Side-chain replacements in a nanobody against a Kistimonas cupin protein

The target was a cupin domain-containing protein from Kistimonas, possibly a single domain of it: MNYKVTIEKNTRIPYTDLLAFADNGIASSTLLKTDTAEVCVMTLDEGEEISEHAVPKEVLIQVFEGRIAFTIDGEILDIRPGEIVRMAPQAPHSLRALEPSRMMLSLLSV

The starting binder was a nanobody (VHH) of 122 residues: QVQLVESGGGSAQPGGSLRLSCAVSGSLDNLQYVGWFRQAPGKQRELVARIITLLDGTNYADSVKGRFTISRDNGWNTVYLQSNSLKPEDSAVYYCNVLLLSPDGKSSSNYWGQGTQVTVSS

A model of the two together, with the target as the first chain:
Amino acid sequence: MNYKVTIEKNTRIPYTDLLAFADNGIASSTLLKTDTAEVCVMTLDEGEEISEHAVPKEVLIQVFEGRIAFTIDGEILDIRPGEIVRMAPQAPHSLRALEPSRMMLSLLSV
Amino acid sequence: QVQLVESGGGSAQPGGSLRLSCAVSGSLDNLQYVGWFRQAPGKQRELVARIITLLDGTNYADSVKGRFTISRDNGWNTVYLQSNSLKPEDSAVYYCNVLLLSPDGKSSSNYWGQGTQVTVSS
């Protein structure tokens, strides 16, 4: 059984406290992982990108800060704080941070 | 406590190929990525490619997209850079790099190898 929790229960946590930016880099940290779900937070400095790939999971992305250009199934979406995007399993996607950005990813097995 | 050893550098003609390898050993708790940076004389060290532990995401510098491919073994103990269609501008010392997060996620540590020279004749 794969179970991991890195955040304290019953505690308000500002999203800025979840994960620091890495200078000129990308970082991620798992908040919660079970056999069927993984929730993680990611920071990307301006101009950082992740090349096109696909995953066999439902993915929800919530942007907390910054601005991300997300390409999904060939369509470019400009995602801002307070917005979410859903990716279906196996959808090809890539992303680029247009400014320093923080987001949460929820990866769910179907 | 992390050790990185690069190999596979050398000389190539324009249009040629080289395969760089990075052997990674030591404690890799909270590994964020393994990657390759390069530095030419008189220039700043720059990202070439990295592979991110989250879902094996990759990141390539614009100057190498479509020509270089990063990959890894079944674990994180060997990371490769397949460098195709080499140009004189690719000449540099290539460094393997690892980023680890502290357990609380509030700080990070970069580790660097000693570098391997790639020289593409002009």
């Amino acid at each position: 059984m794969n179970y991991k929790v890195t955040i304290e229960k019953n505690t308000r946590i500002p999203y800025t406290d979840l994960l620091a930016f890495a200078d000129n880099g990308i970082a991620s940290s798992t908040l919660l992982k079970t056999d069927t779900a993984e929730v993680c937070v990611m920071t990307l400095d301006e101009g950082e990108e992740i090349s096109e790939h696909a995953v066999p999971k439902e993915v929800l992305i919530q942007v907390f800060e910054g601005r991300i250009a997300f390409t999904i199934d060939g369509e470019i979406l400009d995602i801002r704080p307070g917005e979410i995007v859903r990716m279906a399993p196996q959808a090809p996607h890539s992303l680029r941070a247009l400014e320093p950005s923080r987001m949460m990813l929820s990866l769910l097995s179907v | 406590q992390v050790q990185l050893v690069e190999s596979g550098g050398g000389s190539a003609q324009p249009g040629g190929s080289l395969r760089l390898s990075c052997a990674v050993s030591g404690s890799l708790d909270n590994l964020q990525y393994v990657g390759w940076f390069r530095q030419a004389p008189g220039k700043q060290r720059e990202l070439v490619a990295r592979i991110i532990t989250l879902l094996d995401g990759t990141n390539y510098a614009d100057s190498v997209k479509g020509r270089f491919t990063i990959s890894r073994d079944n674990g994180w103990n060997t990371v490769y850079l397949q460098s195709n269609s080499l140009k004189p501008e690719d000449s540099a010392v290539y460094y393997c790099n690892v980023l680890l997060l502290s357990p609380d996620g509030k700080s990070s540590s970069n580790y660097w190898g000693q570098g391997t020279q790639v020289t593409v004749s002009s």

The target site took in a helix at Asp17 and Leu18 and the loop residues Leu19, Ala20, Ala22 and Asp23. Strands contributed Ile26 to Ser29, Glu38, Cys40, Glu48 to Ile50 and Leu107, and further loop residues were Ser51 to His53, Val55 and Lys57.

All structures and effects on binding here were computed, with outcomes judged from how a model rated each predicted interface, and nothing was measured. Residues are numbered sequentially along each chain, not by an antibody scheme. Each design was made from, and compared with, the best one so far, called the parent. The first parent was the starting nanobody, which the model could not place on the target with confidence.

1. Methionine in place of the binder's Gln32, in CDR1, lowered predicted affinity. The replacement traded a polar amide for a flexible, nonpolar chain of similar length. Neither version had a reliable pose, so contacts could not explain the drop.

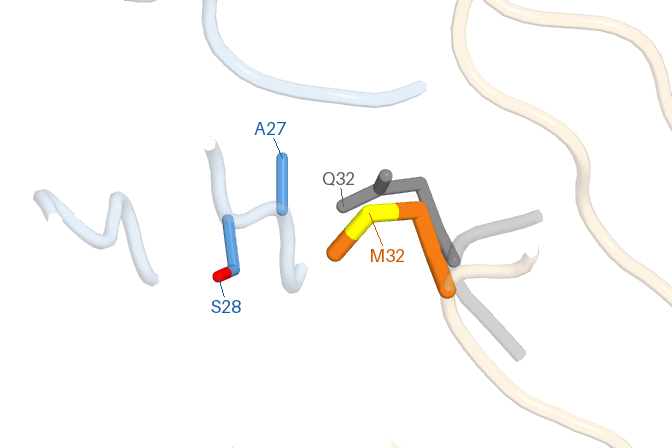
Methionine in place of binder Gln32 near target Ala27 and Ser28, with the old side chain gray, the new one orange and target residues blue, as in all close-ups. In every panel, a dashed line is a polar contact in that particular model; the text goes by what most predictions agree on, which may be fewer bonds.

2. With histidine in place of Tyr33 in CDR1 and proline in place of Arg50 in CDR2, the binder ranked lower. One replacement shrank an aromatic ring, while the other removed a positive charge and constrained the backbone. The pose remained uncertain, and the two effects could not be separated.

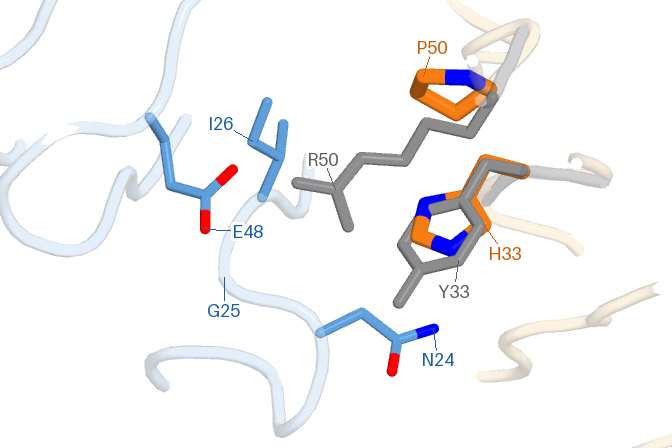
Histidine and proline in place of binder Tyr33 and Arg50, with target Asn24, Gly25, Ile26 and Glu48.

3. Isoleucine in place of the binder's Arg50, with proline in place of Gly105 in CDR3, made binding less likely by the model. The arginine's charge was again gone, and a flexible loop position was stiffened. Either could have mattered, but there was no dependable complex to inspect.

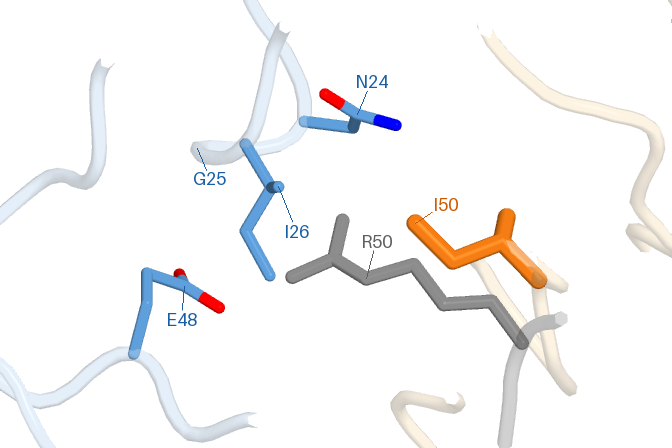
Isoleucine in place of binder Arg50, with target Asn24, Gly25, Ile26 and Glu48.

4. Phenylalanine in place of Leu54 in CDR2 and isoleucine in place of Gly105 left the binder's rank about the same. The added hydrophobic bulk brought no clear gain or penalty, and no settled pose. The starting nanobody remained the parent.

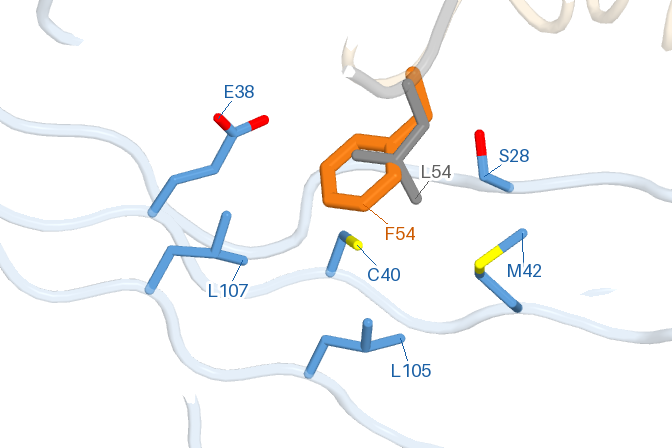
Phenylalanine in place of binder Leu54, with target Ser28, Glu38, Cys40, Met42, Leu105 and Leu107.

5. The binder next carried lysine in place of Leu54 and valine in place of Leu101 in CDR3, and its predicted affinity was lower. One leucine had given way to a charge and the other to a shorter side chain. With the placement still unresolved, the cause was unclear.

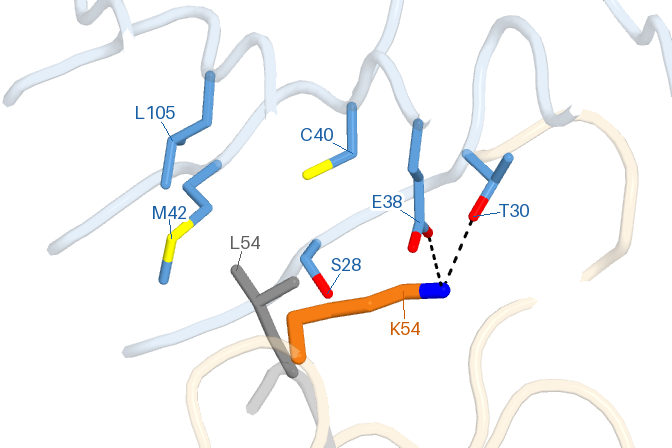
Lysine in place of binder Leu54, with target Ser28, Thr30, Glu38, Cys40, Met42 and Leu105.

6. Glutamate in place of the binder's Leu101 and alanine in place of Gly105 left predicted affinity essentially unchanged, and neither was kept. Since this design also lacked a trustworthy pose, the result said little about how an interface would accommodate a charge in CDR3.

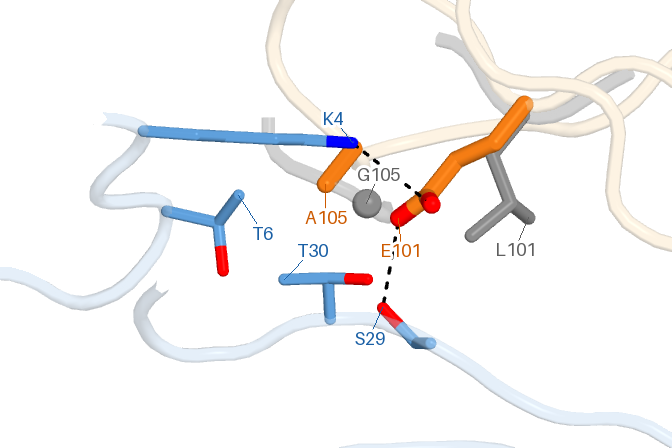
Glutamate and alanine in place of binder Leu101 and Gly105, with the old binder laid onto the new pose beside target Lys4, Thr6, Ser29 and Thr30.

7. Tyrosine in place of Arg50 and serine in place of Thr58, both in the binder's CDR2, ranked lower, again without a firm pose. Every design lacking Arg50 had now fallen below the parent. That suggested the arginine was useful, although each had carried a second replacement.

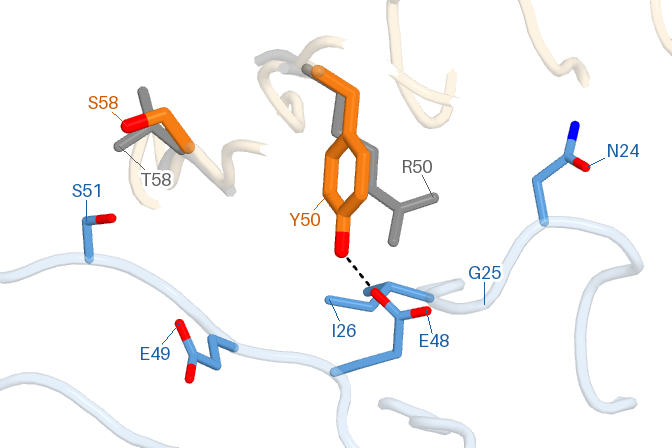
Tyrosine and serine in place of binder Arg50 and Thr58, with target Ile26, Glu48, Glu49 and Ser51.

8. Given lysine in place of Asn59 in CDR2 and isoleucine in place of Leu101, the nanobody was less likely to bind, by the model. Turning a short amide into a long cation was the larger chemical change, but no reliable contacts were available to single it out.

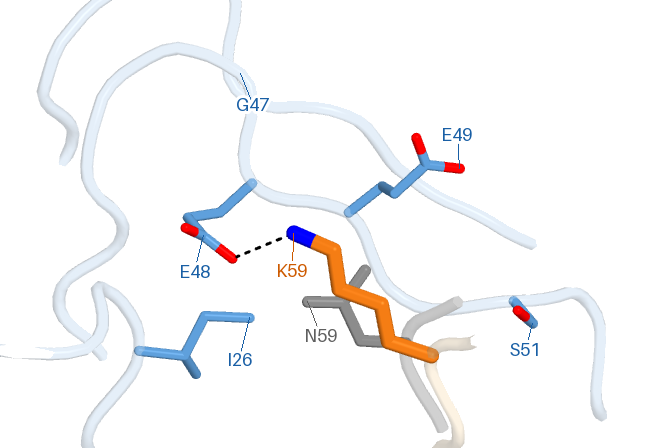
Lysine in place of binder Asn59, with target Ile26, Gly47, Glu48, Glu49 and Ser51.

9. Isoleucine in place of the binder's Gly57, in CDR2, raised predicted affinity, and this design became the parent. The model now found a credible pose, with the new side chain resting against target Ile50 and His53. Glycine has no side chain to bury, so the isoleucine probably supplied a nonpolar anchor where this target strand runs into a loop.

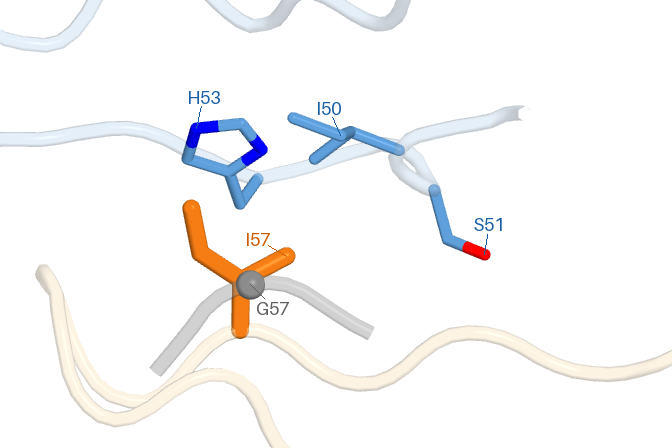
Isoleucine in place of binder Gly57, with target Ile50, Ser51 and His53.

10. With isoleucine in place of the binder's Leu54, the design ranked lower. Leucine had packed against target Cys40, and isoleucine touched both Cys40 and Ser28. Elsewhere, binder Gln32 lost a hydrogen bond to target Ser28 and leaned on Ala27, binder Leu99 left target Ala22 and Ala27, and binder Gly105 gained a backbone hydrogen bond with target Ala20. Isoleucine branches closer to the backbone than leucine does, and that shape may have shifted the wider fit.

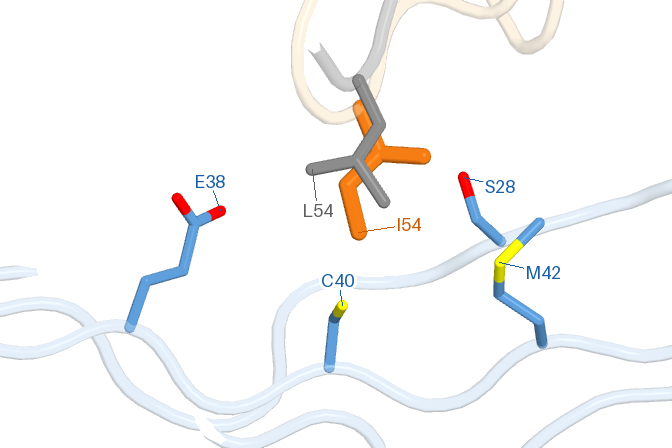
Isoleucine in place of binder Leu54, with target Ser28, Glu38, Cys40 and Met42.

11. Predicted affinity for a binder with arginine in place of Thr58 and aspartate in place of Leu99, in CDR3, was far lower. In the parent, Thr58 had made a backbone hydrogen bond to target Ser51, and Leu99 had covered target Ala22 and Ala27. The new design had no convincing pose. A carboxylate facing those alanines would plausibly be costly to bury, but the bulky arginine could also have been responsible.

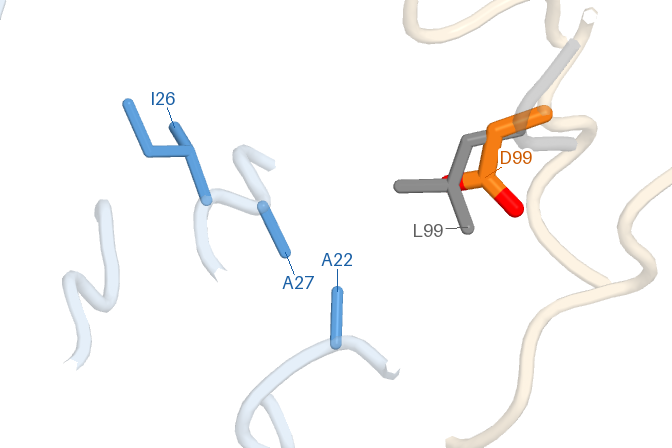
Aspartate in place of binder Leu99, with target Ala22, Ile26 and Ala27.

12. Isoleucine in place of both Leu28 and Gln32 in the binder's CDR1 ranked higher, and the pair was carried forward. Binder residue 28 made no lasting target contact before or after. Gln32 had hydrogen-bonded to target Ser28, including its backbone, whereas Ile32 packed against target Ala27. That packing may have helped, though the replacements were not tried apart. Methionine at 32 had ranked lower in the starting nanobody, so nonpolar character alone was not a sufficient explanation.

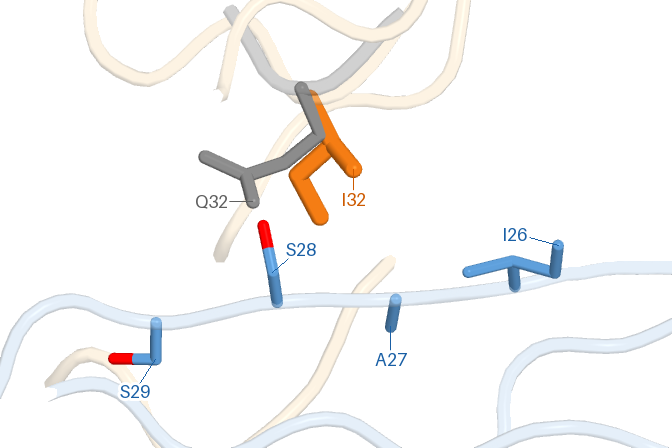
Isoleucine in place of binder Gln32, with target Ile26, Ala27, Ser28 and Ser29.

13. Isoleucine in place of the binder's Leu54, now in the new parent, lowered predicted affinity. Both side chains lay against target Cys40, so the contacts did not explain the difference. Still, the same result in two parents suggested a preference for leucine's shape.

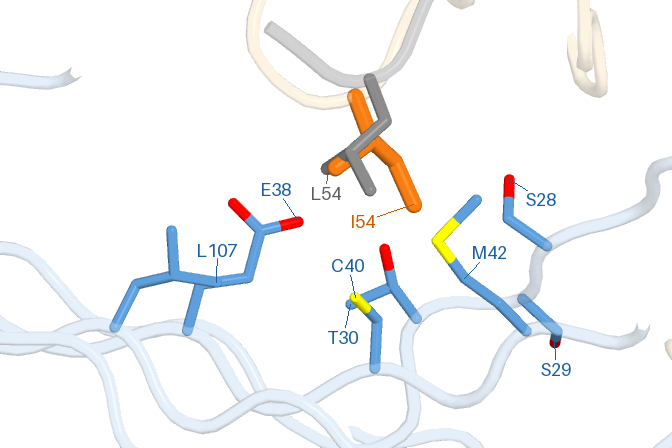
Isoleucine in place of binder Leu54, with target Ser28, Ser29, Thr30, Glu38, Cys40, Met42 and Leu107.

14. Tyrosine in place of the binder's Asn59 made binding far less likely by the model. The asparagine had hydrogen-bonded to the backbone of target Glu49, and with tyrosine the complex no longer had a dependable pose. A large ring probably could not fit where a short polar group had approached the target's main chain.

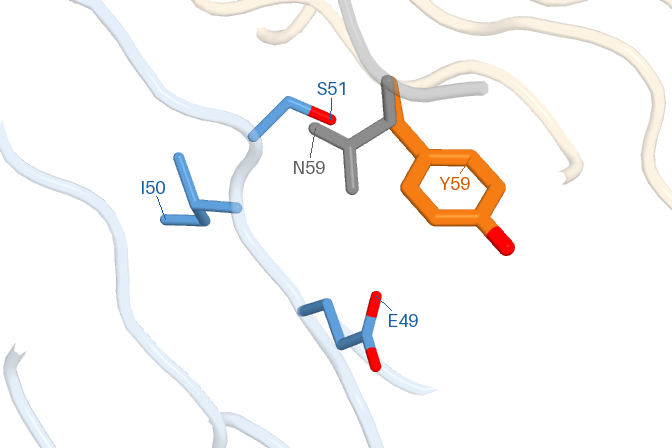
Tyrosine in place of binder Asn59, with target Glu49, Ile50 and Ser51.

15. A binder combining isoleucine in place of Leu54 with aspartate in place of Asn59 ranked far lower. Ile54 touched target Ser28 as well as Cys40. Asp59 gave up the bond to target Glu49, packed against Ile50 and hydrogen-bonded to Ser51, including its backbone. Binder Leu101 gained contact with target Leu19, but binder Ile57 lost target Ile50, and binder Leu99 lost target Ala22 and Ala27. Ile54 was a suspect, having already lowered the rank alone, though it need not have caused the whole fall.

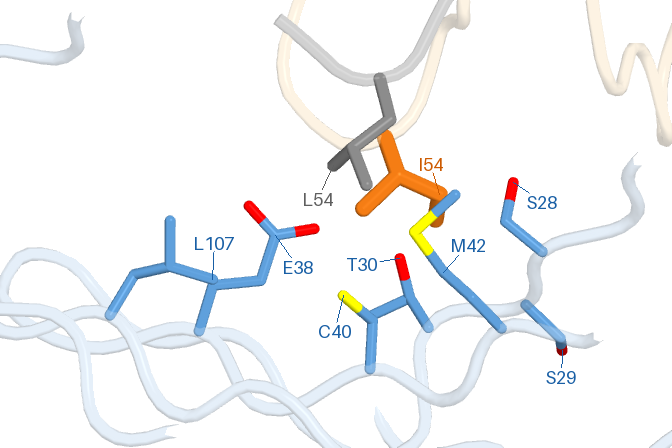
Isoleucine in place of binder Leu54, with target Ser28, Ser29, Thr30, Glu38, Cys40, Met42 and Leu107.

16. Aspartate in place of the binder's Asn59, together with alanine in place of Leu99, gave higher predicted affinity, and both were kept. Asp59 again exchanged the bond to target Glu49 for packing on Ile50 and hydrogen bonds to Ser51. Ala99 made no steady target contact, giving up the leucine's hold on Ala22 and Ala27. Binder Leu54 gained target Leu107, binder Leu55 gained target Lys57, and binder Ile57 moved from target Ile50 to Val55. The smaller residue at 99 may have let CDR2 settle differently, but neither replacement was isolated. Asp59 had the same partners in design 15, so those contacts alone did not ensure a gain.

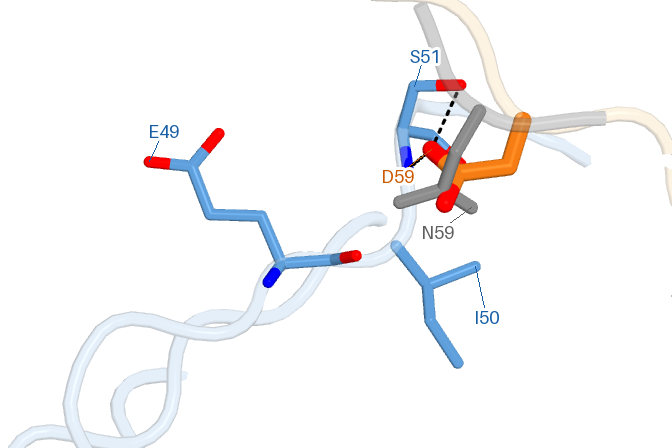
Aspartate in place of binder Asn59, with target Glu49, Ile50 and Ser51.

Design 16 was the best overall, carrying Ile28, Ile32, Ile57, Asp59 and Ala99. It ranked far above the starting nanobody, and its predicted interface was moderately confident.

Its sequence was: QVQLVESGGGSAQPGGSLRLSCAVSGSIDNLIYVGWFRQAPGKQRELVARIITLLDITDYADSVKGRFTISRDNGWNTVYLQSNSLKPEDSAVYYCNVALLSPDGKSSSNYWGQGTQVTVSS

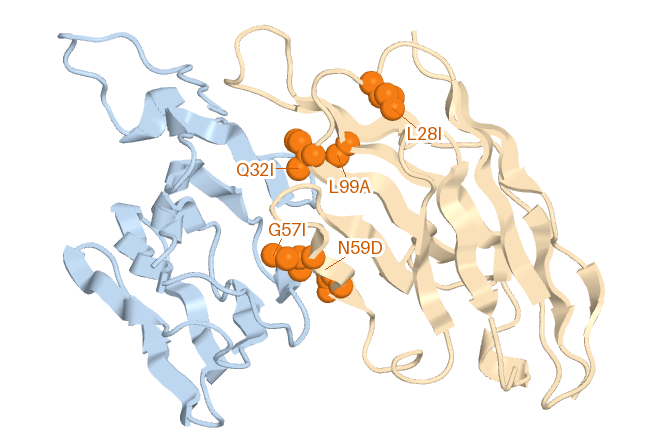
The whole final complex, with the target pale blue, the binder pale orange and side chains that differ from the start shown as orange spheres.

The predictions favored an interface carried mainly by a hydrophobic stretch of CDR2. Binder Ile52 met target Ile50, Leu54 met Cys40 and Leu107, Leu55 met Val55 and Lys57, and Ile57 met His53 and Val55. Isoleucine at binder position 57 had the clearest support, as the only replacement that raised the rank by itself. At position 54, leucine was preferred to isoleucine.

Beside this packing, the model favored polar partners for target Glu48 to Ser51. Binder Arg50 formed a salt bridge with Glu48, hydrogen-bonded to the Glu49 backbone and lay against Ile26, which argued for keeping its length and charge. Position 59 suited a short polar side chain, finally an aspartate bonded to target Ser51, which also engaged the backbone of binder framework residue Tyr60.

CDR1 added packing, with binder Ile32 on target Ala27 and Tyr33 on Ile26. In CDR3, binder Leu101 and the Gly105 backbone met target Ser29, the Lys106 backbone paired with that of target Ala20, and position 99 could be small, at least alongside Asp59. The predictions argued against isoleucine at binder position 54, tyrosine at 59, and arginine at 58 combined with aspartate at 99. Less directly, they also discouraged giving up Arg50.